The target was a DUF2218 domain-containing protein from Actinomycetota.

Target sequence: MTGSSFTTQALVATDRPSRYLVQLCKHFGHKIQTVWTEHEGELYFDFGTALLRTRPEGLHITCTTGDAETLDRLADVVERHLVRFGAKDELVVAWTSTGQAA

Starting minibinder sequence: SPTEEAIEETRSFLRRLVEREGDEEARALLEFLESEEGRERLLAAAAEQEARFNGEPPTAEELFEALLDIYRDETGRLTSDAYERIFEAFLAAR

Co-folded model of the target and the binder:
């Protein structure tokens, strides 16, 4: 690799960030390598990595891949599952790409 | 109770898969859920999660995934593809 990477992130507002972090890590743990505590999670997909961290205001998510198409794919996978898991909380995921005009 | 309601939702879904599609994985899961050991383990997992998260009971989908995980651990069966297929069907049926 030439060191290129593509990153996007989101802060998902919730008063239960640890609950959703654990749920995501447990769900994906049957098919990918995961490492997690109640406050931090790492999801090692074949095509990229999703990092999860709890914050007072919600769940912070960072996705990193080797190209933009797979970044969109990874972000979509994580978002779809999180939104489904948190449907009663009406979770909203808004992605912000690193290196874009802020 | 919310946990008992979630267990019944899971049980009803699995029964429908068995009856309507003859799904053998759903049959095995249903038999496990209805066994004393399966129910006891699932209730213990629900209680542990409830204690971890300030007394909030698990959702139906959380409890269903707990059942799938316990079943895999007990039997060594249920491929990742089967897990995904059954869980997605449960979510779609809700």
């Amino acid at each position: 690799m030439t060191g290129s990477s593509f990153t996007t992130q989101a802060l998902v507002a919730t008063d239960r960030p640890s609950r959703y972090l654990v749920q995501l890590c447990k769900h994906f743990g049957h098919k990918i390598q995961t490492v997690w505590t109640e406050h931090e999670g790492e999801l090692y997909f074949d095509f990229g990595t999703a990092l999860l961290r709890t914050r007072p205001e919600g769940l912070h998510i960072t996705c990193t891949t080797g190209d933009a198409e797979t970044l969109d794919r990874l972000a979509d996978v994580v978002e779809r599952h999180l939104v489904r898991f948190g449907a009663k909380d009406e979770l909203v995921v808004a992605w912000t790409s690193t290196g874009q005009a802020a | 109770s919310p946990t008992e309601e979630a267990i019944e939702e899971t049980r009803s879904f699995l029964r429908r898969l068995v009856e309507r599609e003859g799904d053998e994985e759903a049959r095995a899961l249903l038999e496990f859920l209805e066994s004393e050991e399966g129910r006891e383990r699932l209730l213990a997992a629900a209680a542990e999660q409830e204690a971890r998260f300030n007394g909030e009971p698990p959702t139906a989908e959380e409890l269903f995934e707990a059942l799938l995980d316990i079943y895999r651990d007990e039997t060594g069966r249920l491929t990742s593809d089967a897990y995904e297929r059954i869980f997605e069907a449960f979510l779609a049926a809700r």

All structures and outcomes were computed rather than measured, with each effect judged by comparing predicted interfaces.

## Mutant 1

The binder substitutions p.Glu56Leu/p.Pro58Glu gave a design predicted to bind far worse than the start. Loop residue Glu56 had formed salt bridges with target Arg16 and Arg19, whereas Pro58 had only grazed Arg19. The mutant could not be placed reliably, but losing an acid beside two arginines was a plausible cause.

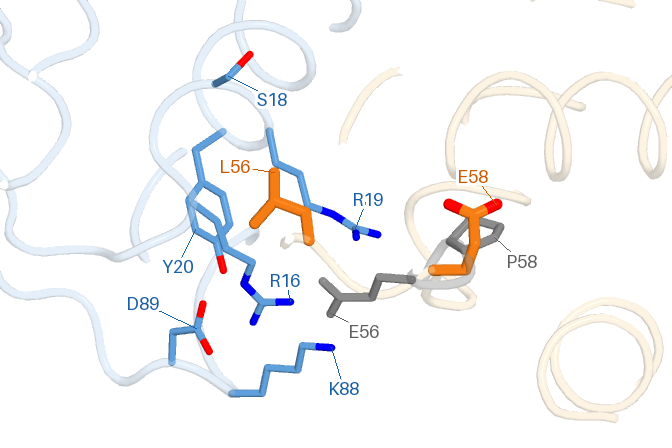
The substitutions p.Glu56Leu/p.Pro58Glu are overlaid on the earlier pose, with old side chains gray, new ones orange and target residues, including Arg16 and Arg19, blue. The close-ups each come from a single predicted structure, whose polar contacts are dashed; only those that persist from model to model count as bonds in the text.

## Mutant 2

Predicted binding was also far worse with p.Arg52Tyr/p.Glu84Leu. Binder Arg52, in helix 3, had paired with target Glu38, while Glu84, in helix 5, had hydrogen-bonded to target His30 and paired with Lys31. Neither neutral replacement could form a salt bridge, and no dependable binding arrangement emerged.

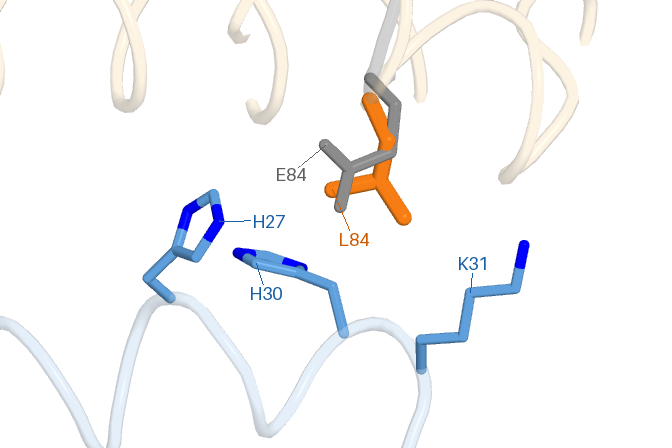
The substitution p.Glu84Leu is shown with target His27, His30 and Lys31.

## Mutant 3

The triple mutant p.Phe53Met/p.Glu61Ser/p.Ser80Gly was predicted to bind much worse. The binder's loop residue Phe53 had rested against target Ser18, Arg19 and Val22, and Ser80 had hydrogen-bonded to the backbone of target His30. Glu61 had been peripheral. Losing the ring or the hydroxyl may have mattered, although the new contacts were uncertain.

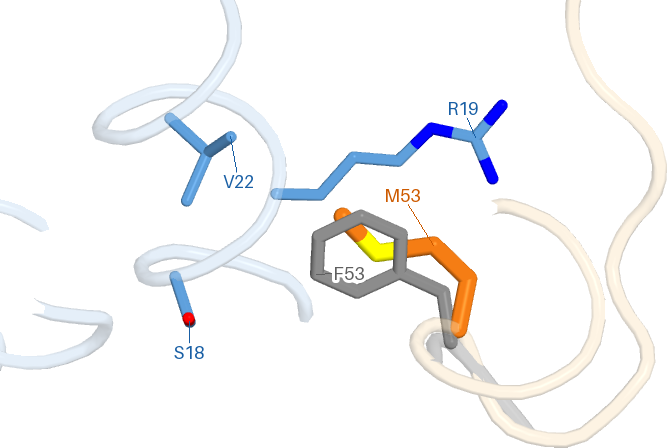
Overlaid on the earlier pose, p.Phe53Met appears with target Ser18, Arg19 and Val22.

## Mutant 4

With p.Pro58Met/p.Glu84Met, modelled binding was far worse, and the start remained the running best. No trustworthy complex was obtained. Because binder Pro58 had scarcely met the target, the likelier cost was losing Glu84's polar bonds to target His30 and Lys31.

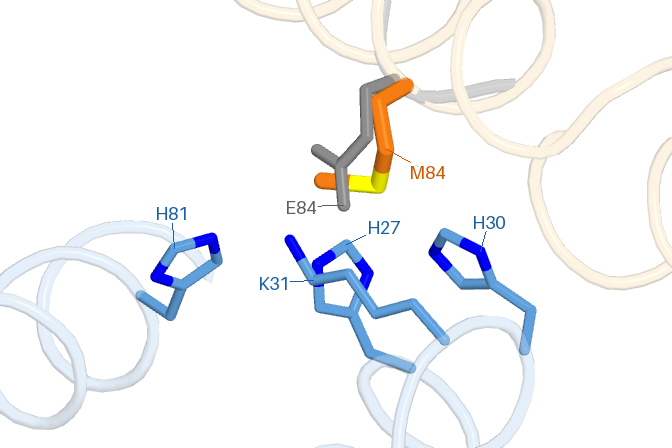
Overlaid on the earlier pose, p.Glu84Met appears with target His27, His30, Lys31 and His81.

## Mutant 5

The combination p.Ala66Glu/p.Asp69Gly/p.Ala92Asp was predicted to bind far better and became the running best. None of the original residues had made a lasting target contact. Now Glu66, in helix 4, formed a salt bridge with target Lys26, and Asp92, in helix 5, formed one with target Arg84. Gly69 remained unengaged.

Elsewhere, binder Arg72 gained a hydrogen bond to the target's His30 backbone, while binder Arg94 approached the similarly charged target Lys88. The added acids probably suited this basic surface, although no substitution was tested alone.

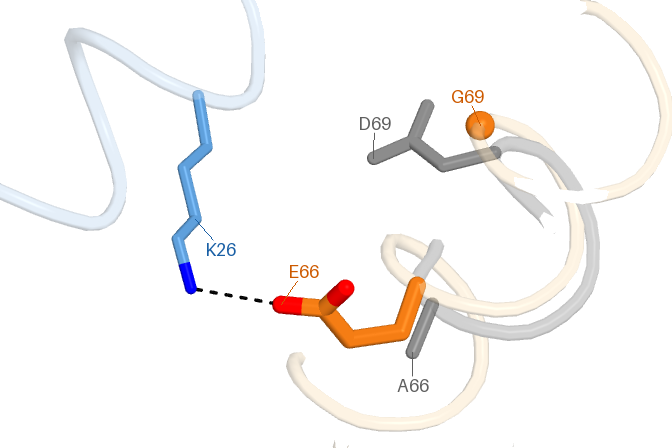
The substitutions p.Ala66Glu/p.Asp69Gly are shown with target Lys26.

## Mutant 6

Against this new running best, p.Glu56Trp/p.Tyr83His was predicted to bind far worse. Binder His83 lay against target His30, as tyrosine had. Trp56, however, only brushed target Arg16 and Arg19, suggesting that bulk could not replace the glutamate's salt bridges.

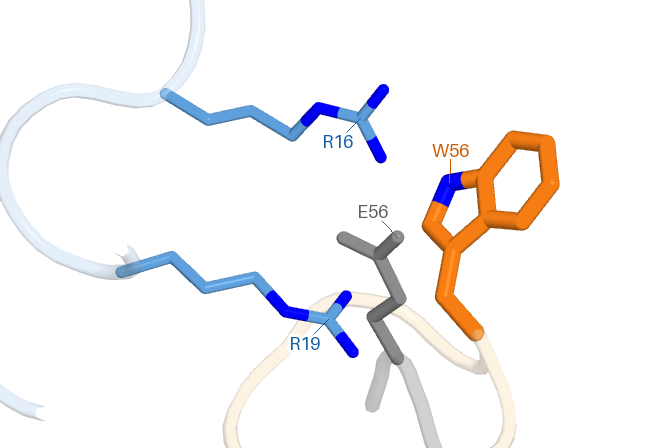
Target Arg16 and Arg19 are drawn beside p.Glu56Trp.

## Mutant 7

Introducing p.Glu65Ile/p.Ser80Asn made predicted binding much worse. In helix 4, Ile65 lay against target Gln23, Lys26 and His27 but lacked glutamate's hydrogen bond to His27. Asn80 still met target Lys31 but lost serine's bond to the His30 backbone. Binder Arg72 also released that backbone, and Glu56 parted from target Arg16. These losses apparently outweighed gains that included a salt bridge from binder Glu48 to target Lys26.

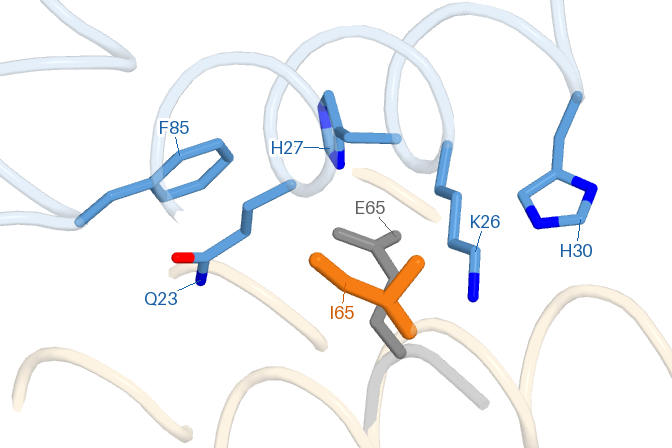
The substitution p.Glu65Ile appears with target residues including Gln23, Lys26 and His27.

## Mutant 8

The pair p.Glu61Asp/p.Glu84Leu was likewise predicted to bind far worse. Binder position 61 stayed marginal. Glu84, which in the running best hydrogen-bonded to target His27, gave way to a leucine leaning on target Lys31. A new hydrogen bond between binder Tyr83 and target His30 seemingly failed to compensate.

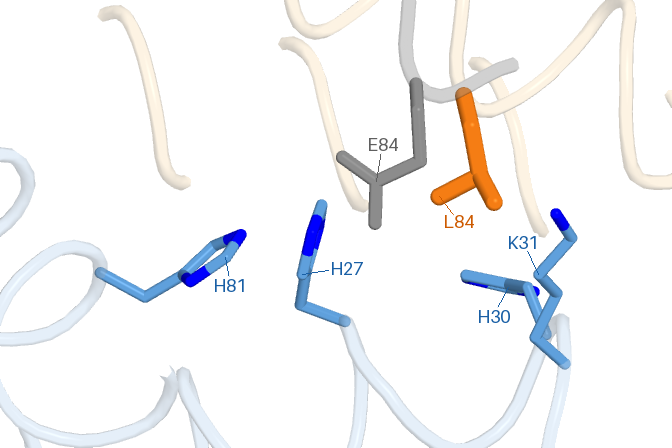
Target His27, His30, Lys31 and His81 are drawn around p.Glu84Leu.

## Mutant 9

Far worse binding was computed for p.Arg52Tyr/p.Glu56Pro/p.Glu84Asp. The substitutions removed the charges paired with target Glu38, Arg16 and Arg19 and shortened the acid that had reached target His27. Any of these could have contributed, since the mutant's placement was unresolved.

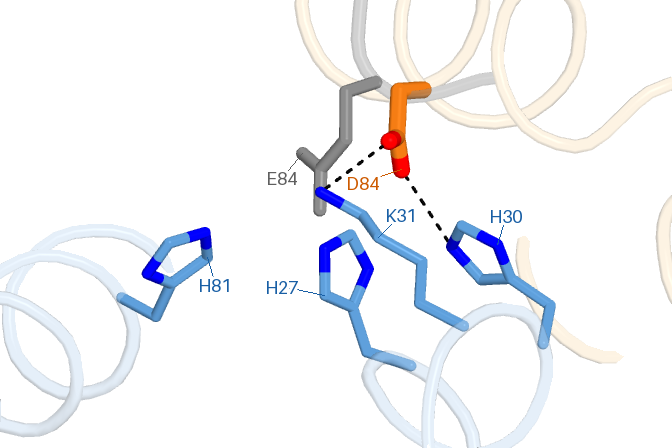
The substitution p.Glu84Asp is shown with target His27, His30, Lys31 and His81.

## Mutant 10

The double mutant p.Arg52Asn/p.Glu56Ala was predicted to bind much worse. It had no reliable orientation on the target. With both side chains now neutral, the result suggested that the salt bridges to target Glu38, Arg16 and Arg19 had together helped anchor the binder.

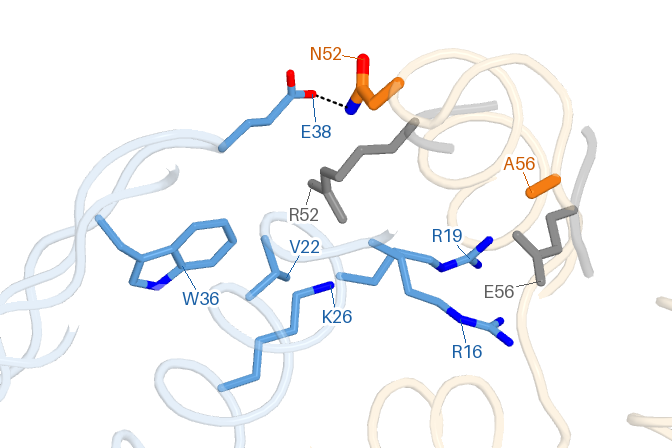
The substitutions p.Arg52Asn/p.Glu56Ala appear with target residues including Arg16, Arg19 and Glu38.

## Mutant 11

For p.Glu62Asn/p.Glu65Asn/p.Phe87Tyr, the prediction was again far worse binding. Binder Glu62 had paired with target Arg19, Glu65 had hydrogen-bonded to target His27, and Phe87 had nestled against target His27 and Phe85. Neutralizing two acids or adding a hydroxyl at a hydrophobic contact could have been costly, but the model was too uncertain to tell.

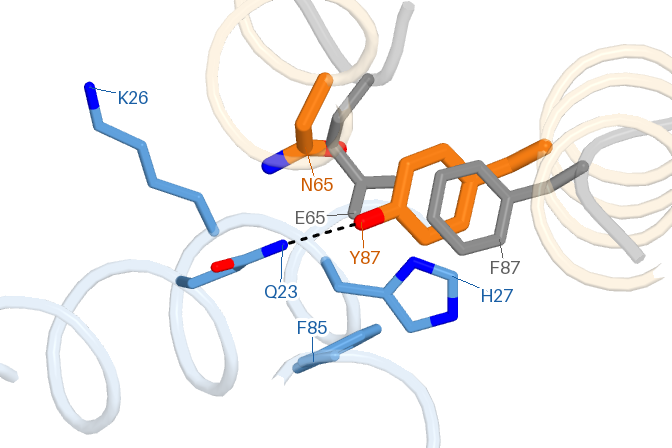
Target Gln23, Lys26, His27 and Phe85 are drawn with p.Glu65Asn/p.Phe87Tyr.

## Mutant 12

The design carrying p.Arg52Tyr/p.Glu88Val was predicted to bind worse. Tyr52 stayed against target Glu38, exchanging the salt bridge for a hydrogen bond to its backbone. In helix 5, Val88 hardly reached target Arg84, the glutamate's former partner. Extra packing elsewhere apparently did not repay the lost charge pairs.

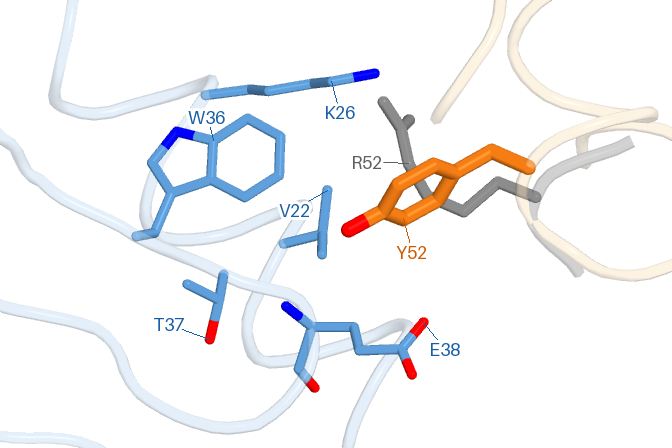
The substitution p.Arg52Tyr appears with target residues including Val22, Trp36 and Glu38.

## Mutant 13

Modelled binding was worse with p.Glu65Asp/p.Phe87Asn, leaving mutant 5 as the running best. Asp65 preserved the hydrogen bond and packing with target His27, but the small, polar Asn87 largely withdrew from target His27 and Phe85. That lost packing was the likelier cause, despite new contacts elsewhere.

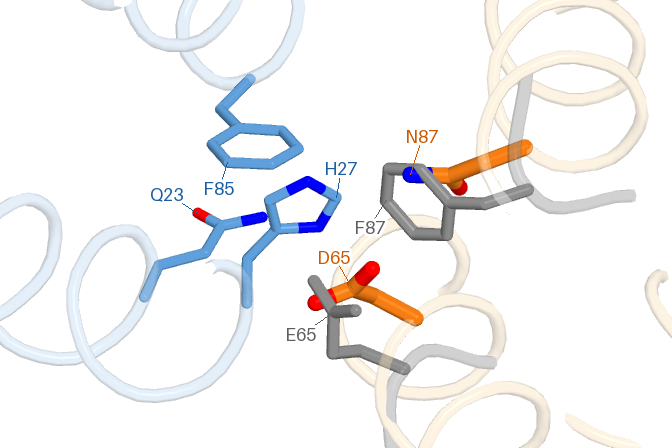
Target Gln23, His27 and Phe85 are drawn with p.Glu65Asp/p.Phe87Asn.

## Mutant 14

The pair p.Glu65Asp/p.Glu88Phe was predicted to bind better, and both substitutions were carried forward. Asp65 again held target His27, which binder Tyr83 now also touched. Phe88 gave up the salt bridge to target Arg84 and instead lay against that arginine and His81. A broad ring may have offered packing that valine could not, although its contribution was not isolated.

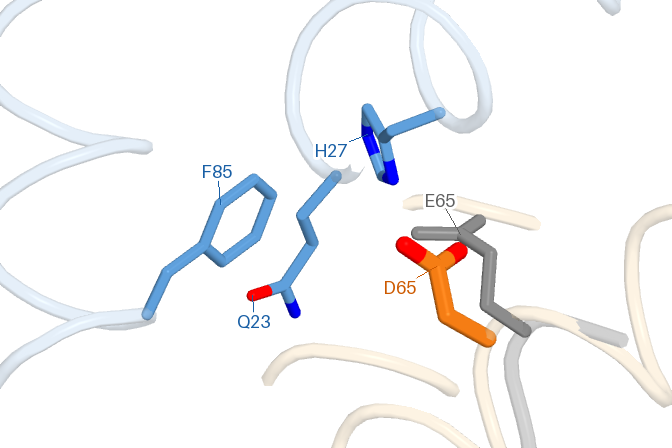
The substitution p.Glu65Asp is shown with target Gln23, His27 and Phe85.

## Mutant 15

Adding p.Ile86Leu/p.Phe87Met gave better predicted binding and a new running best. Binder position 86 made no persistent target contact before or after. Met87 retained the packing against target His27 and Phe85, and binder Leu91 now reached Phe85 too. Flexible, nonpolar methionine perhaps let helix 5 settle more closely, though Leu86 could have acted indirectly.

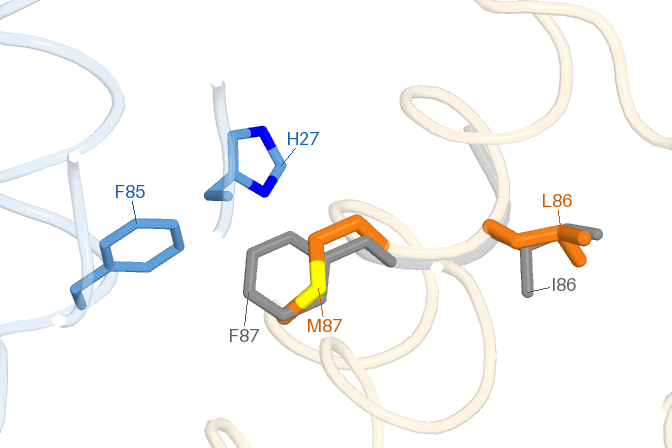
Target His27 and Phe85 are drawn with p.Ile86Leu/p.Phe87Met.

## Mutant 16

With p.Glu36Pro/p.Arg72Met, the design was predicted to bind about as well as the running best, and neither substitution was kept. Binder position 36, in helix 3, had no steady target partner. Met72 lost arginine's hydrogen bond to the target's His30 backbone, suggesting that this bond was dispensable.

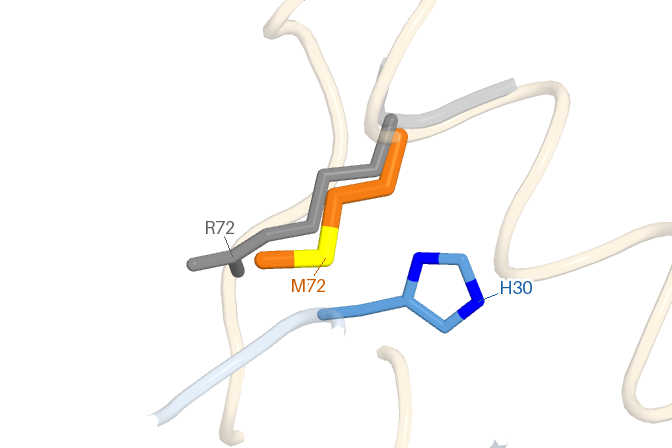
The substitution p.Arg72Met is shown with target His30.

## Mutant 17

The substitutions p.Phe53Leu/p.Glu84Asp led to far worse predicted binding. Leu53 kept contact with target Arg19 but lost Ser18 and Val22, and neighboring binder Arg52 also left Val22. Asp84 retained hydrogen bonds to target His27 and His81 and a salt bridge to Lys31, but no longer packed against that lysine. Both smaller side chains may therefore have fitted too loosely.

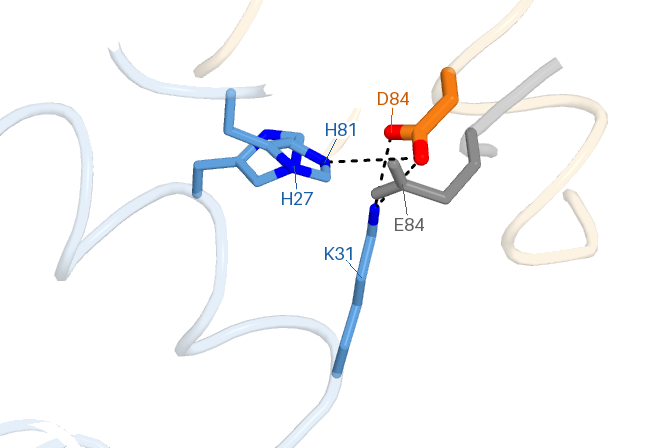
Target His27, Lys31 and His81 are drawn around p.Glu84Asp.

## Mutant 18

Much worse binding was predicted for p.Arg52His/p.Phe88Met. His52 still touched target Glu38 but lost the salt bridge and the packing against Val22 and Trp36. Met88 met only target Arg84, whereas phenylalanine in the running best also covered Arg80 and His81. Reduced coverage at either site could have explained the decline.

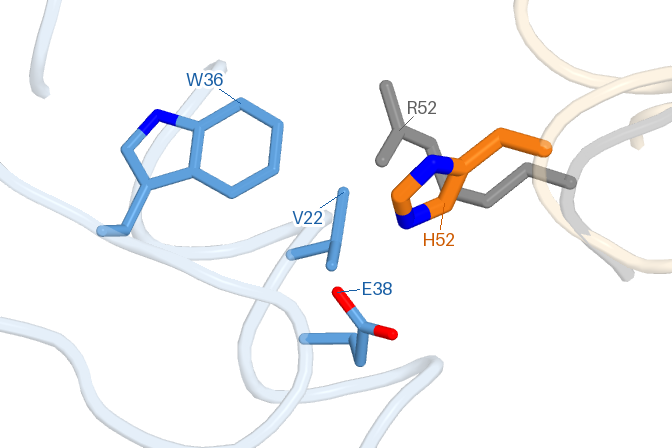
The substitution p.Arg52His appears with target Val22, Trp36 and Glu38.

## Mutant 19

The mutant p.Asp73Glu/p.Tyr83Ile was predicted to bind better and became the running best. Its substituted residues did not explain the gain directly: Glu73 made no stable contact, and Ile83 gave up most of tyrosine's packing against target His27, His30 and Lys31. However, binder Asp65 gained hydrogen bonds to target His30 and the His27 backbone, while Arg72 released His30. Removing the bulky ring possibly allowed this rearrangement.

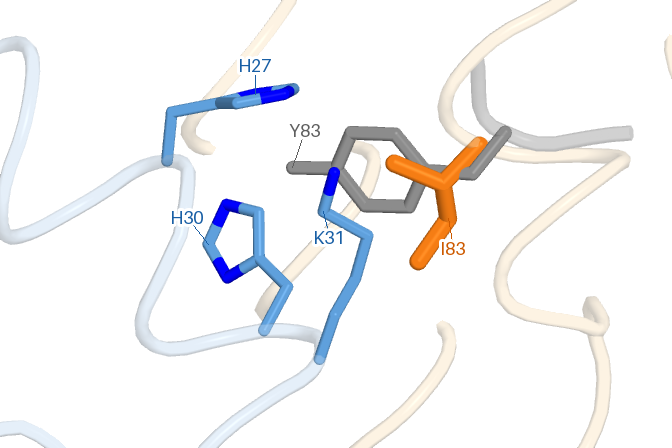
Target His27, His30 and Lys31 are drawn beside p.Tyr83Ile.

## The resulting design

Mutant 19 was the overall best and was predicted to bind far better than the start. It carried p.Glu65Asp/p.Ala66Glu/p.Asp69Gly/p.Asp73Glu/p.Tyr83Ile/p.Ile86Leu/p.Phe87Met/p.Glu88Phe/p.Ala92Asp.

Final sequence: SPTEEAIEETRSFLRRLVEREGDEEARALLEFLESEEGRERLLAAAAEQEARFNGEPPTAEELFDELLGIYREETGRLTSDAIERLMFAFLDAR

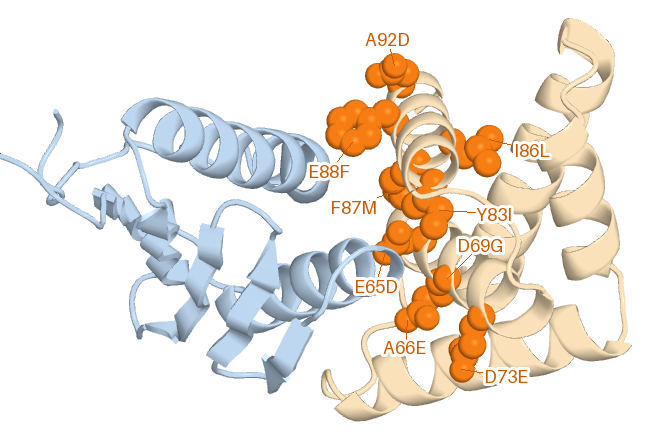
The whole final complex is shown with the target pale blue, the binder pale orange and side chains differing from the start as orange spheres.

## What the predictions favored

The predictions favored binder acids facing the target's basic and histidine-rich surface: Glu56 and Glu62 at the Arg16 and Arg19 patch, Glu66 at Lys26, Asp92 at Arg84, Asp65 at His27 and His30, and Glu84 among His27, Lys31 and His81. Binder Arg52 supplied the opposite charge for target Glu38.

They also favored well-fitted nonpolar side chains: binder Phe53 against target Ser18, Arg19 and Val22, binder Phe88 across target Arg80, His81 and Arg84, and binder Met87 and Leu91 against target Phe85.

Changes to avoid included neutralizing binder positions 52, 56, 62, 65 or 84, shortening Glu84, replacing Ser80 or the rings at 53 and 88, and adding polarity at 87. Because substitutions always came in groups, these preferences remained inferences, best supported at positions 52, 56 and 84, where every replacement belonged to a mutant predicted to bind worse.